The target is ribosome-binding factor A from an Actinomycetota bacterium.

Target sequence: MSVPRQRQRRANEAIREVVGGALLTELSDPRLQMVTVTAVEASPDLGRAKVYWTVLDPGKAEAAASGLEAARGVLQGKVGRALRSRNTPHLVFVRDVLQDRARRLTALIDEVAPADEPPAGGDA

Starting nanobody, numbered sequentially along the chain: EVQLVESGGGQVETGGSLRLSCQASGSTGKIYMYAWFRQRPGKEREFVATIRVVLPIATYGSSVKGRFTISRDNAKSTVYLQMNSLKPEDTAVYYCYADMLFPDSWGQGTQVTVSS

Folding the sequences together gives this model.
């Protein structure tokens, strides 16, 4: 049984829920309105955690990065309370370039055999 | 798990209006944000509009701002895209999107065609 791996896994899940939830339900900074968290990787000693993020509109990525840096202290405080740890992990925000690419390319890959004609909605 | 089904697509003349609907079903209480994306012929899928569930702040892509409005009906688990002043360059397949703190879900898409 790998105790460090299990502790990291629980920390990753907790940090993802706290940071992702705060971004979607608590923070109103205009720069953060399109940001989502895709993954978290805590270090083995839980002193640092990489928070992978993406933005719905790639043209807003620089503003989002600045907003995340401005919110770091608030987000770290929330994480520290949720982990019940005397040491709060330092959060490192890393843009998830693979998720950005997947969002842009998925329809081209998946449309080998299009479905039947979509019905017009009653509103058309 | 959440399923999204778009409707309301069709053909409309330049300057016209169309209203898209997206019905969510399944574990809809876990949805934190809805969005619309579109894919124009030969181009990558692009962001159109988003609305958050708890803080209902709407945000728009620059090419549609002022012309499109995203809204929700909480009781019906439905999100809408009101598209006004339509232009030929709005011709695309429009996709509904929902985020549940990862994973996310996509609808199948609905075709919008704006004729000259």
């Amino acid at each position: 049984m790998s105790v460090p791996r299990q502790r990291q896994r629980r920390a990753n899940e907790a940090i993802r829920e706290v940071v992702g939830g705060a971004l979607l339900t608590e923070l109103s900074d205009p720069r953060l309105q399109m940001v989502t968290v895709t993954a978290v990787e805590a270090s083995p000693d839980l002193g640092r955690a990489k928070v992978y993020w993406t933005v719905l509109d790639p043209g807003k990525a620089e503003a989002a990065a600045s907003g995340l840096e401005a919110a770091r202290g608030v987000l770290q405080g929330k994480v520290g309370r949720a982990l019940r740890s005397r040491n709060t992990p330092h959060l490192v925000f890393v843009r998830d370039v693979l998720q950005d690419r997947a969002r842009r390319l998925t329809a081209l890959i998946d449309e080998v055999a299009p479905a039947d004609e979509p019905p017009a909605g009653g509103d058309a | 798990e959440v399923q999204l089904v778009e409707s309301g697509g069709g053909q409309v003349e330049t300057g016209g209006s169309l209203r898209l609907s997206c019905q969510a079903s399944g574990s809809t209480g876990k949805i934190y944000m809805y969005a619309w994306f579109r894919q124009r012929p030969g181009k990558e899928r692009e962001f159109v509009a988003t609305i958050r569930v708890v803080l209902p702040i709407a945000t728009y892509g620059s090419s549609v701002k002022g012309r499109f409005t995203i809204s929700r009906d909480n009781a019906k688990s439905t999100v809408y895209l009101q598209m006004n002043s339509l232009k030929p360059e709005d011709t695309a397949v429009y996709y509904c999107y929902a985020d549940m703190l990862f994973p996310d879900s996509w609808g199948q898409g609905t075709q919008v065609t704006v004729s000259s």

Every structure and binding outcome here comes from prediction, not measurement.

## Mutant 1: Arg52Ser

Arg52, in the binder's CDR2 loop, hydrogen-bonds to the target's Gln33 and to the backbone of Leu23 and Leu27, while resting against Leu24 and Gln33. Arg52Ser versus the parent, the best design so far: a large predicted advantage to the parent.

The mutant has no reliable placement on the target. Serine is probably too short to reach the backbone groups that arginine holds.

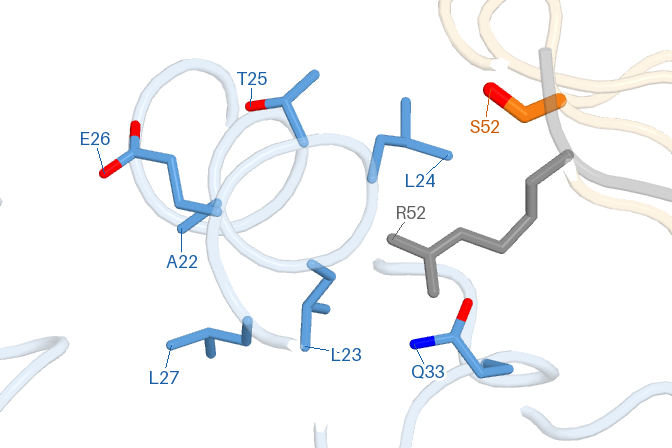
Arg52Ser, with the old side chain in gray, the new one in orange, and target residues including Leu23, Leu27 and Gln33 in blue. Only one of the repeated predictions is pictured each time, with dashes for its possible hydrogen bonds; the description keeps to bonds found in a majority of the models.

## Mutant 2: Phe102Leu

Phe102 in CDR3 only grazes the target's Arg16, Val37 and Thr38. The predicted effect of Phe102Leu is that binding gets much weaker, so phenylalanine stays.

No convincing complex emerges. Such light contacts don't explain so large a loss, though the ring may help shape the loop.

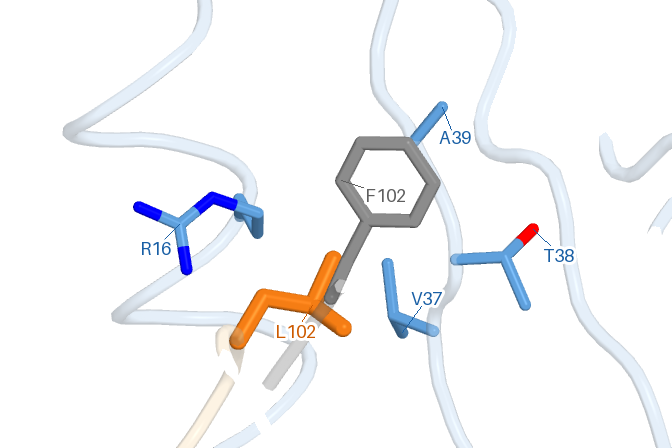
Phe102Leu beside target Arg16, Val37 and Thr38.

## Mutant 3: Leu55Ile

Leu55 in CDR2 lies against the target's Thr25 and Glu26. In this binder, Leu55Ile has essentially no effect on predicted binding, and the parent is kept.

Isoleucine touches the same residues, so one greasy side chain seems to stand in for another. Elsewhere, binder Arg45 stops packing against target Arg104 and binder Tyr97 loses its hydrogen bond to target Arg103, at no apparent net cost.

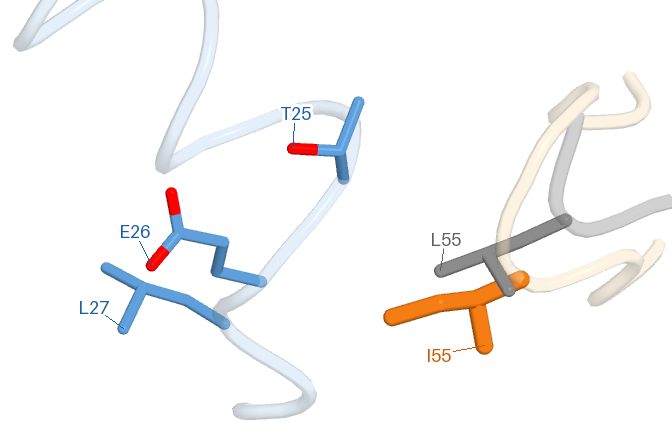
Leu55Ile with target Thr25, Glu26 and Leu27.

## Mutant 4: Leu55Thr

Here threonine replaces the same leucine, next to target Thr25 and Glu26. Introducing Leu55Thr sharply lowers the binder's predicted affinity, and the change is dropped.

The binding mode becomes uncertain. Threonine branches near the backbone just as the tolerated isoleucine does, so its smaller size and polar hydroxyl are the likelier problems.

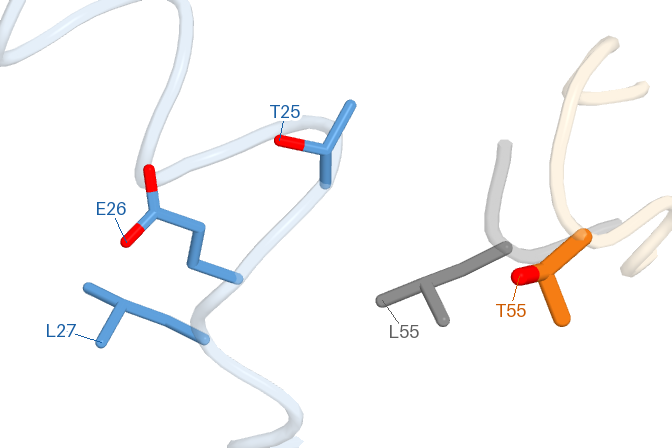
Leu55Thr with target Thr25, Glu26 and Leu27.

## Mutant 5: Leu55Met

Methionine is a longer, unbranched substitute for the leucine that meets target Thr25 and Glu26. If Leu55Met is introduced, the computed verdict for binding is no real change, so leucine remains.

Methionine keeps those contacts and reaches target Ser28, while binder Leu101 loses touch with target Gly21. Position 55 appears to need nonpolar bulk more than a particular shape.

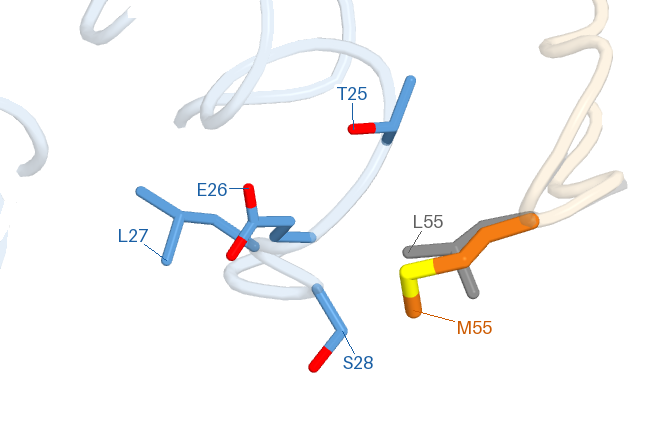
Leu55Met near target Thr25, Glu26 and Ser28.

## Mutant 6: Tyr97Ile

Tyr97, at the base of CDR3, leans on target Leu56 and hydrogen-bonds to target Arg103. The modelled interface after Tyr97Ile is far less stable, and the parent stands.

The mutant finds no dependable docking position. Isoleucine has neither tyrosine's hydroxyl nor its broad ring, and either loss could be responsible.

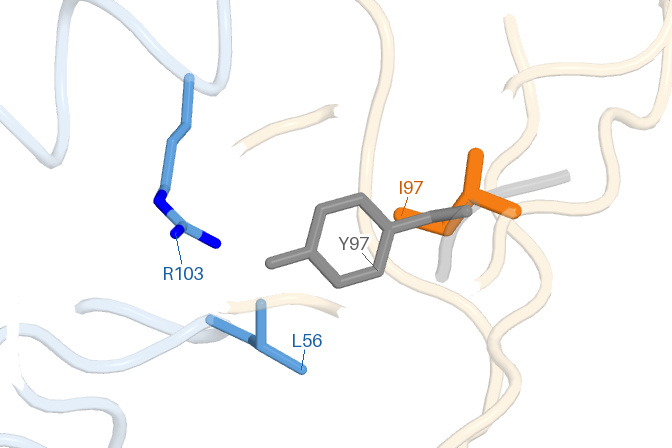
Tyr97Ile with target Leu56 and Arg103.

## Mutant 7: Arg52Thr

Threonine now replaces the CDR2 arginine that bonds to the target's Gln33 and the backbone of Leu23 and Leu27. Set Arg52Thr against the parent, and predicted binding favors the parent by a wide margin.

As with serine, there is no trustworthy bound structure. A short hydroxyl side chain apparently cannot replace arginine's reach and hydrogen-bond donors.

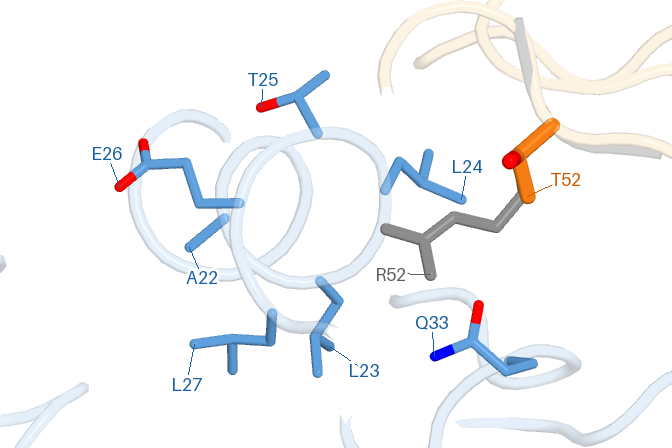
Arg52Thr laid onto the parent's pose, near target Leu23, Leu27 and Gln33.

## Mutant 8: Met33Tyr

The binder's Met33, in CDR1, nestles against target Leu24 and Leu56. The expected effect of Met33Tyr is much weaker binding, so the change is discarded.

The prediction settles on no clear arrangement. A wide, rigid ring may not fit where a flexible chain can bend around the leucines.

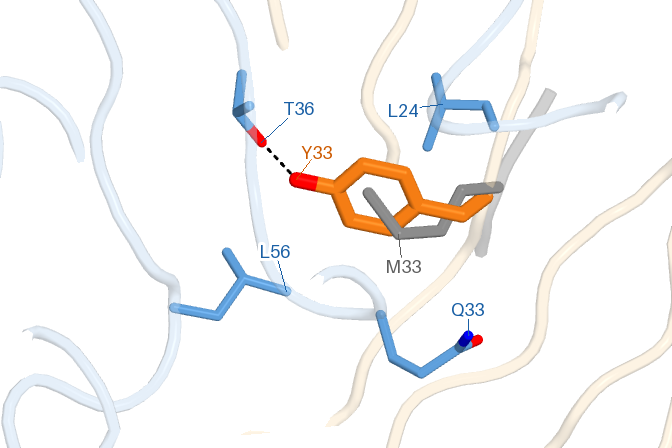
Met33Tyr among target Leu24, Gln33, Thr36 and Leu56.

## Mutant 9: Thr59Ile

Thr59 in CDR2 contacts the target's Met34. When introduced into this binder, Thr59Ile impairs predicted binding, and threonine is retained.

Isoleucine keeps Met34 and adds target Gln33, but the binder shifts. The extra bulk may nudge it out of a better overall fit.

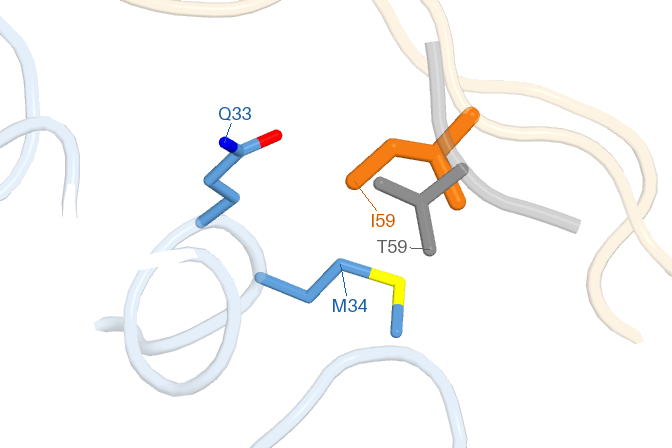
Thr59Ile beside target Gln33 and Met34.

## Mutant 10: Asp99Phe

Asp99 in CDR3 makes only glancing contact with target Leu24 and Thr36. Introducing Asp99Phe lowers the computed affinity, so the parent carries on.

The ring presses against target Leu24, Thr36 and Arg101. However, binder Glu44 loses its packing and salt bridge with target Arg104, and binder Leu55 comes away from target Thr25. The local gain plausibly costs more elsewhere than it earns.

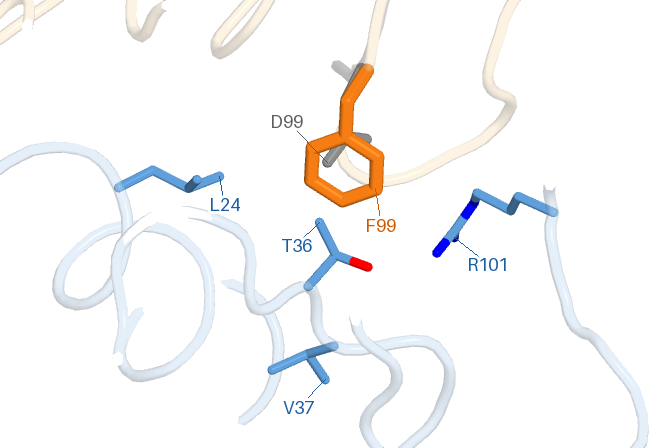
Asp99Phe with target Leu24, Thr36 and Arg101.

## Mutant 11: Phe102Arg

This change puts a positive charge in place of the CDR3 ring that skims target Arg16, Val37 and Thr38. With Phe102Arg, the predicted verdict for binding is impairment, and phenylalanine stays.

The new arginine merely brushes target Arg16, whose like charge may repel it. It does less harm than leucine, perhaps because its flat tip partly mimics a ring.

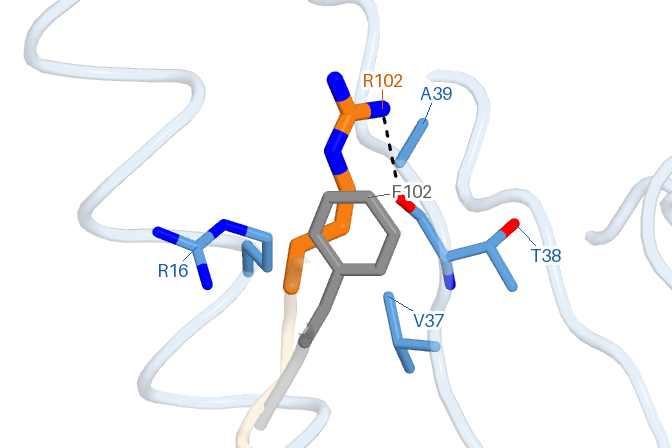
Phe102Arg beside target Arg16, Val37 and Thr38.

## Mutant 12: Leu101Tyr

Leu101 in CDR3 covers the target's Gly20, Gly21 and Leu24, and its backbone hydrogen-bonds to target Arg16. After Leu101Tyr, the interface is predicted to be far less stable, so leucine is kept.

The mutant cannot be placed with confidence. Glycines let a partner come very close to a helix, and tyrosine may be too large to preserve that approach.

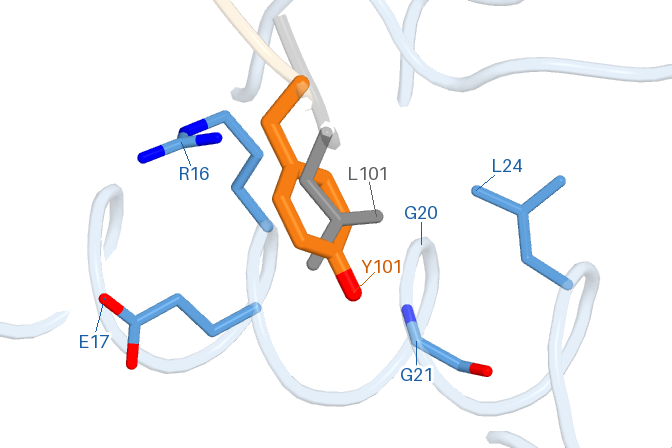
Leu101Tyr laid onto the parent's pose, with target Arg16, Gly20, Gly21 and Leu24.

## Mutant 13: Tyr32Leu

Tyr32 in CDR1 sits against Leu24 and Thr25 on a target helix. Tyr32Leu versus the parent: the predicted binding advantage goes to the mutant, which becomes the new parent.

Leucine touches the same residues, so the contacts alone don't explain the gain. A smaller aliphatic side chain may simply sit more snugly there.

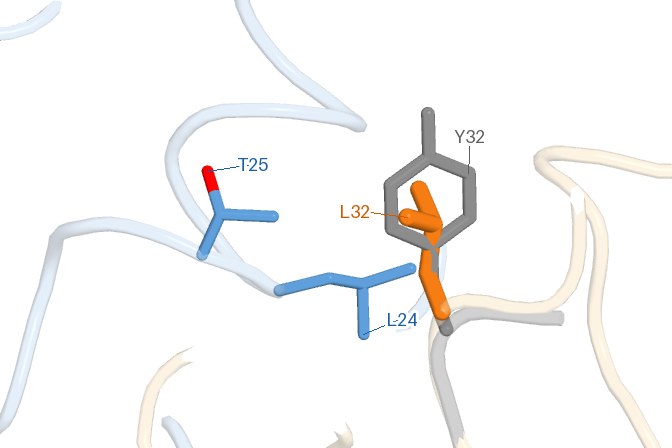
Tyr32Leu against target Leu24 and Thr25.

## Mutant 14: Met33Arg

In the parent carrying Leu32, binder Met33 still touches target Leu24 and Leu56. The modelled effect of Met33Arg is stronger binding, and the change is carried forward.

Arginine keeps the leucine contacts and adds hydrogen bonds to the target's Thr36 and the backbone of its Gln33 and Val35. The binder shifts, giving up Glu44's packing and salt bridge with target Arg104, and Trp106's contact with target Arg103. The new bonds seem to outweigh those losses. Unlike tyrosine, arginine has a slender, flexible stem that can probably follow methionine's path while delivering a polar tip.

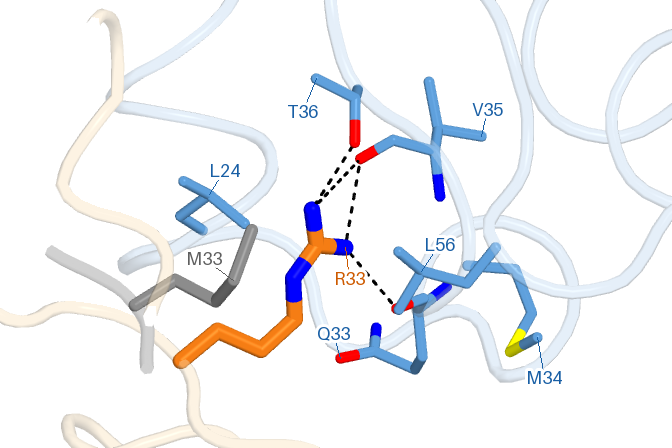
Met33Arg among target Leu24, Gln33, Val35, Thr36 and Leu56.

## Mutant 15: Leu101Tyr on Tyr32Leu/Met33Arg

In the current parent, binder Leu101 rests on target Gly20 and Gly21. Introduced into this binder, Leu101Tyr impairs predicted binding and is not kept.

This time a bound structure does emerge, with tyrosine on the glycines and target Glu17, and the binder displaced. The penalty is milder than before, but the ring still seems too bulky for this stretch of helix.

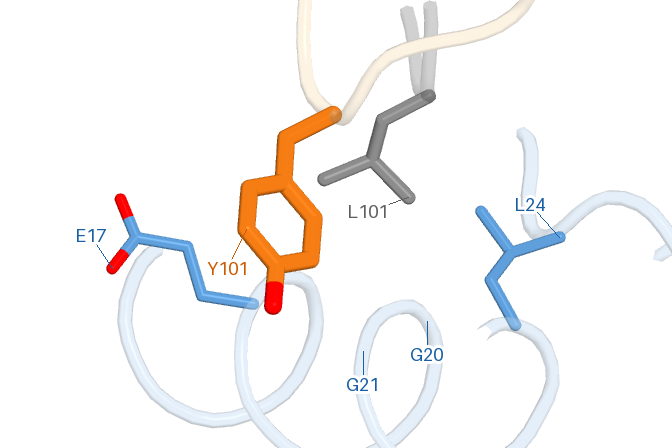
Leu101Tyr with target Glu17, Gly20 and Gly21.

## Mutant 16: Pro103Gly

The binder's Pro103, in CDR3, has no consistent contact with the target. Introducing Pro103Gly raises the predicted affinity, and the change is adopted.

Glycine makes no lasting contact either, but the binder shifts and its Asp99 gains a hydrogen bond to target Thr36. Removing proline's rigid ring may let the loop relax into a better position.

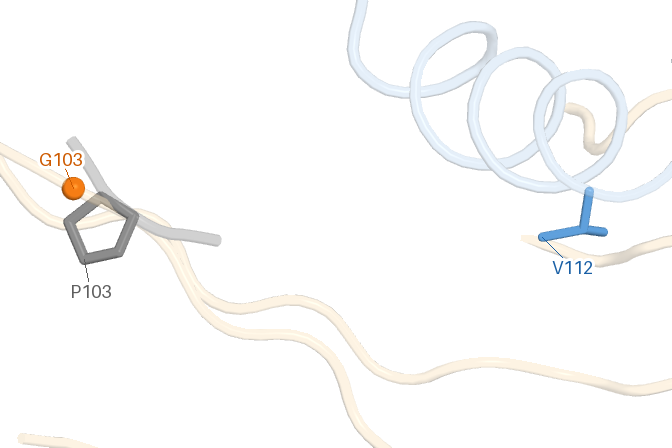
Pro103Gly shown with target Val112.

## What this target wants

The best design is Tyr32Leu/Met33Arg/Pro103Gly, which has a confidently modelled interface and is predicted to bind far better than the start.

Final sequence: EVQLVESGGGQVETGGSLRLSCQASGSTGKILRYAWFRQRPGKEREFVATIRVVLPIATYGSSVKGRFTISRDNAKSTVYLQMNSLKPEDTAVYYCYADMLFGDSWGQGTQVTVSS

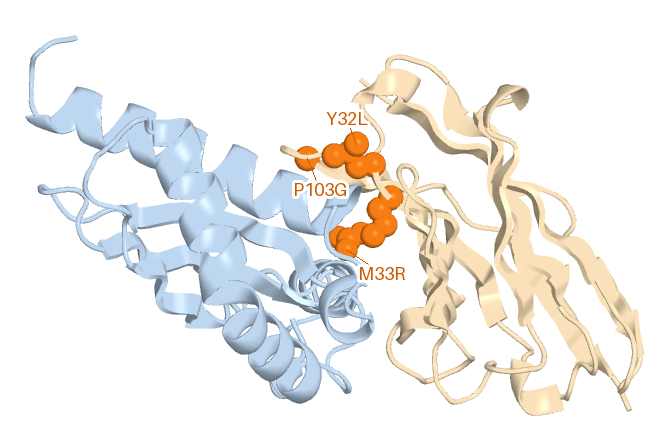
The final complex, with the target in pale blue, the binder in pale orange and the changes Tyr32Leu/Met33Arg/Pro103Gly as orange spheres.

The predictions favor long hydrogen-bond donors that reach the target's backbone. Binder Arg33 bonds to target Gln33, Val35 and Thr36, while binder Arg52 now bonds to the backbone of target Leu24 and Leu27 as well as to Gln33.

Around these arginines, they favor close packing. Binder Leu32 covers target Leu24 and Thr25, binder Phe37, Phe47 and Thr50 gather around target Leu56, and binder Thr59 meets target Met34. In CDR3, the preferred set is Asp99 bonding to target Thr36, Leu101 against target Glu17 and Gly20, Phe102 against target Arg16 and Glu17, and a flexible Gly103. Binder Tyr97 and a sizeable nonpolar residue at 55 mattered in the starting design and look worth keeping, though neither is a steady contact in the final one.

On the binder, the predictions argue against short polar side chains at 52 and 55, aromatic rings at 33, 99 and 101, isoleucine at 59 or 97, and trading the ring at 102 for leucine or arginine.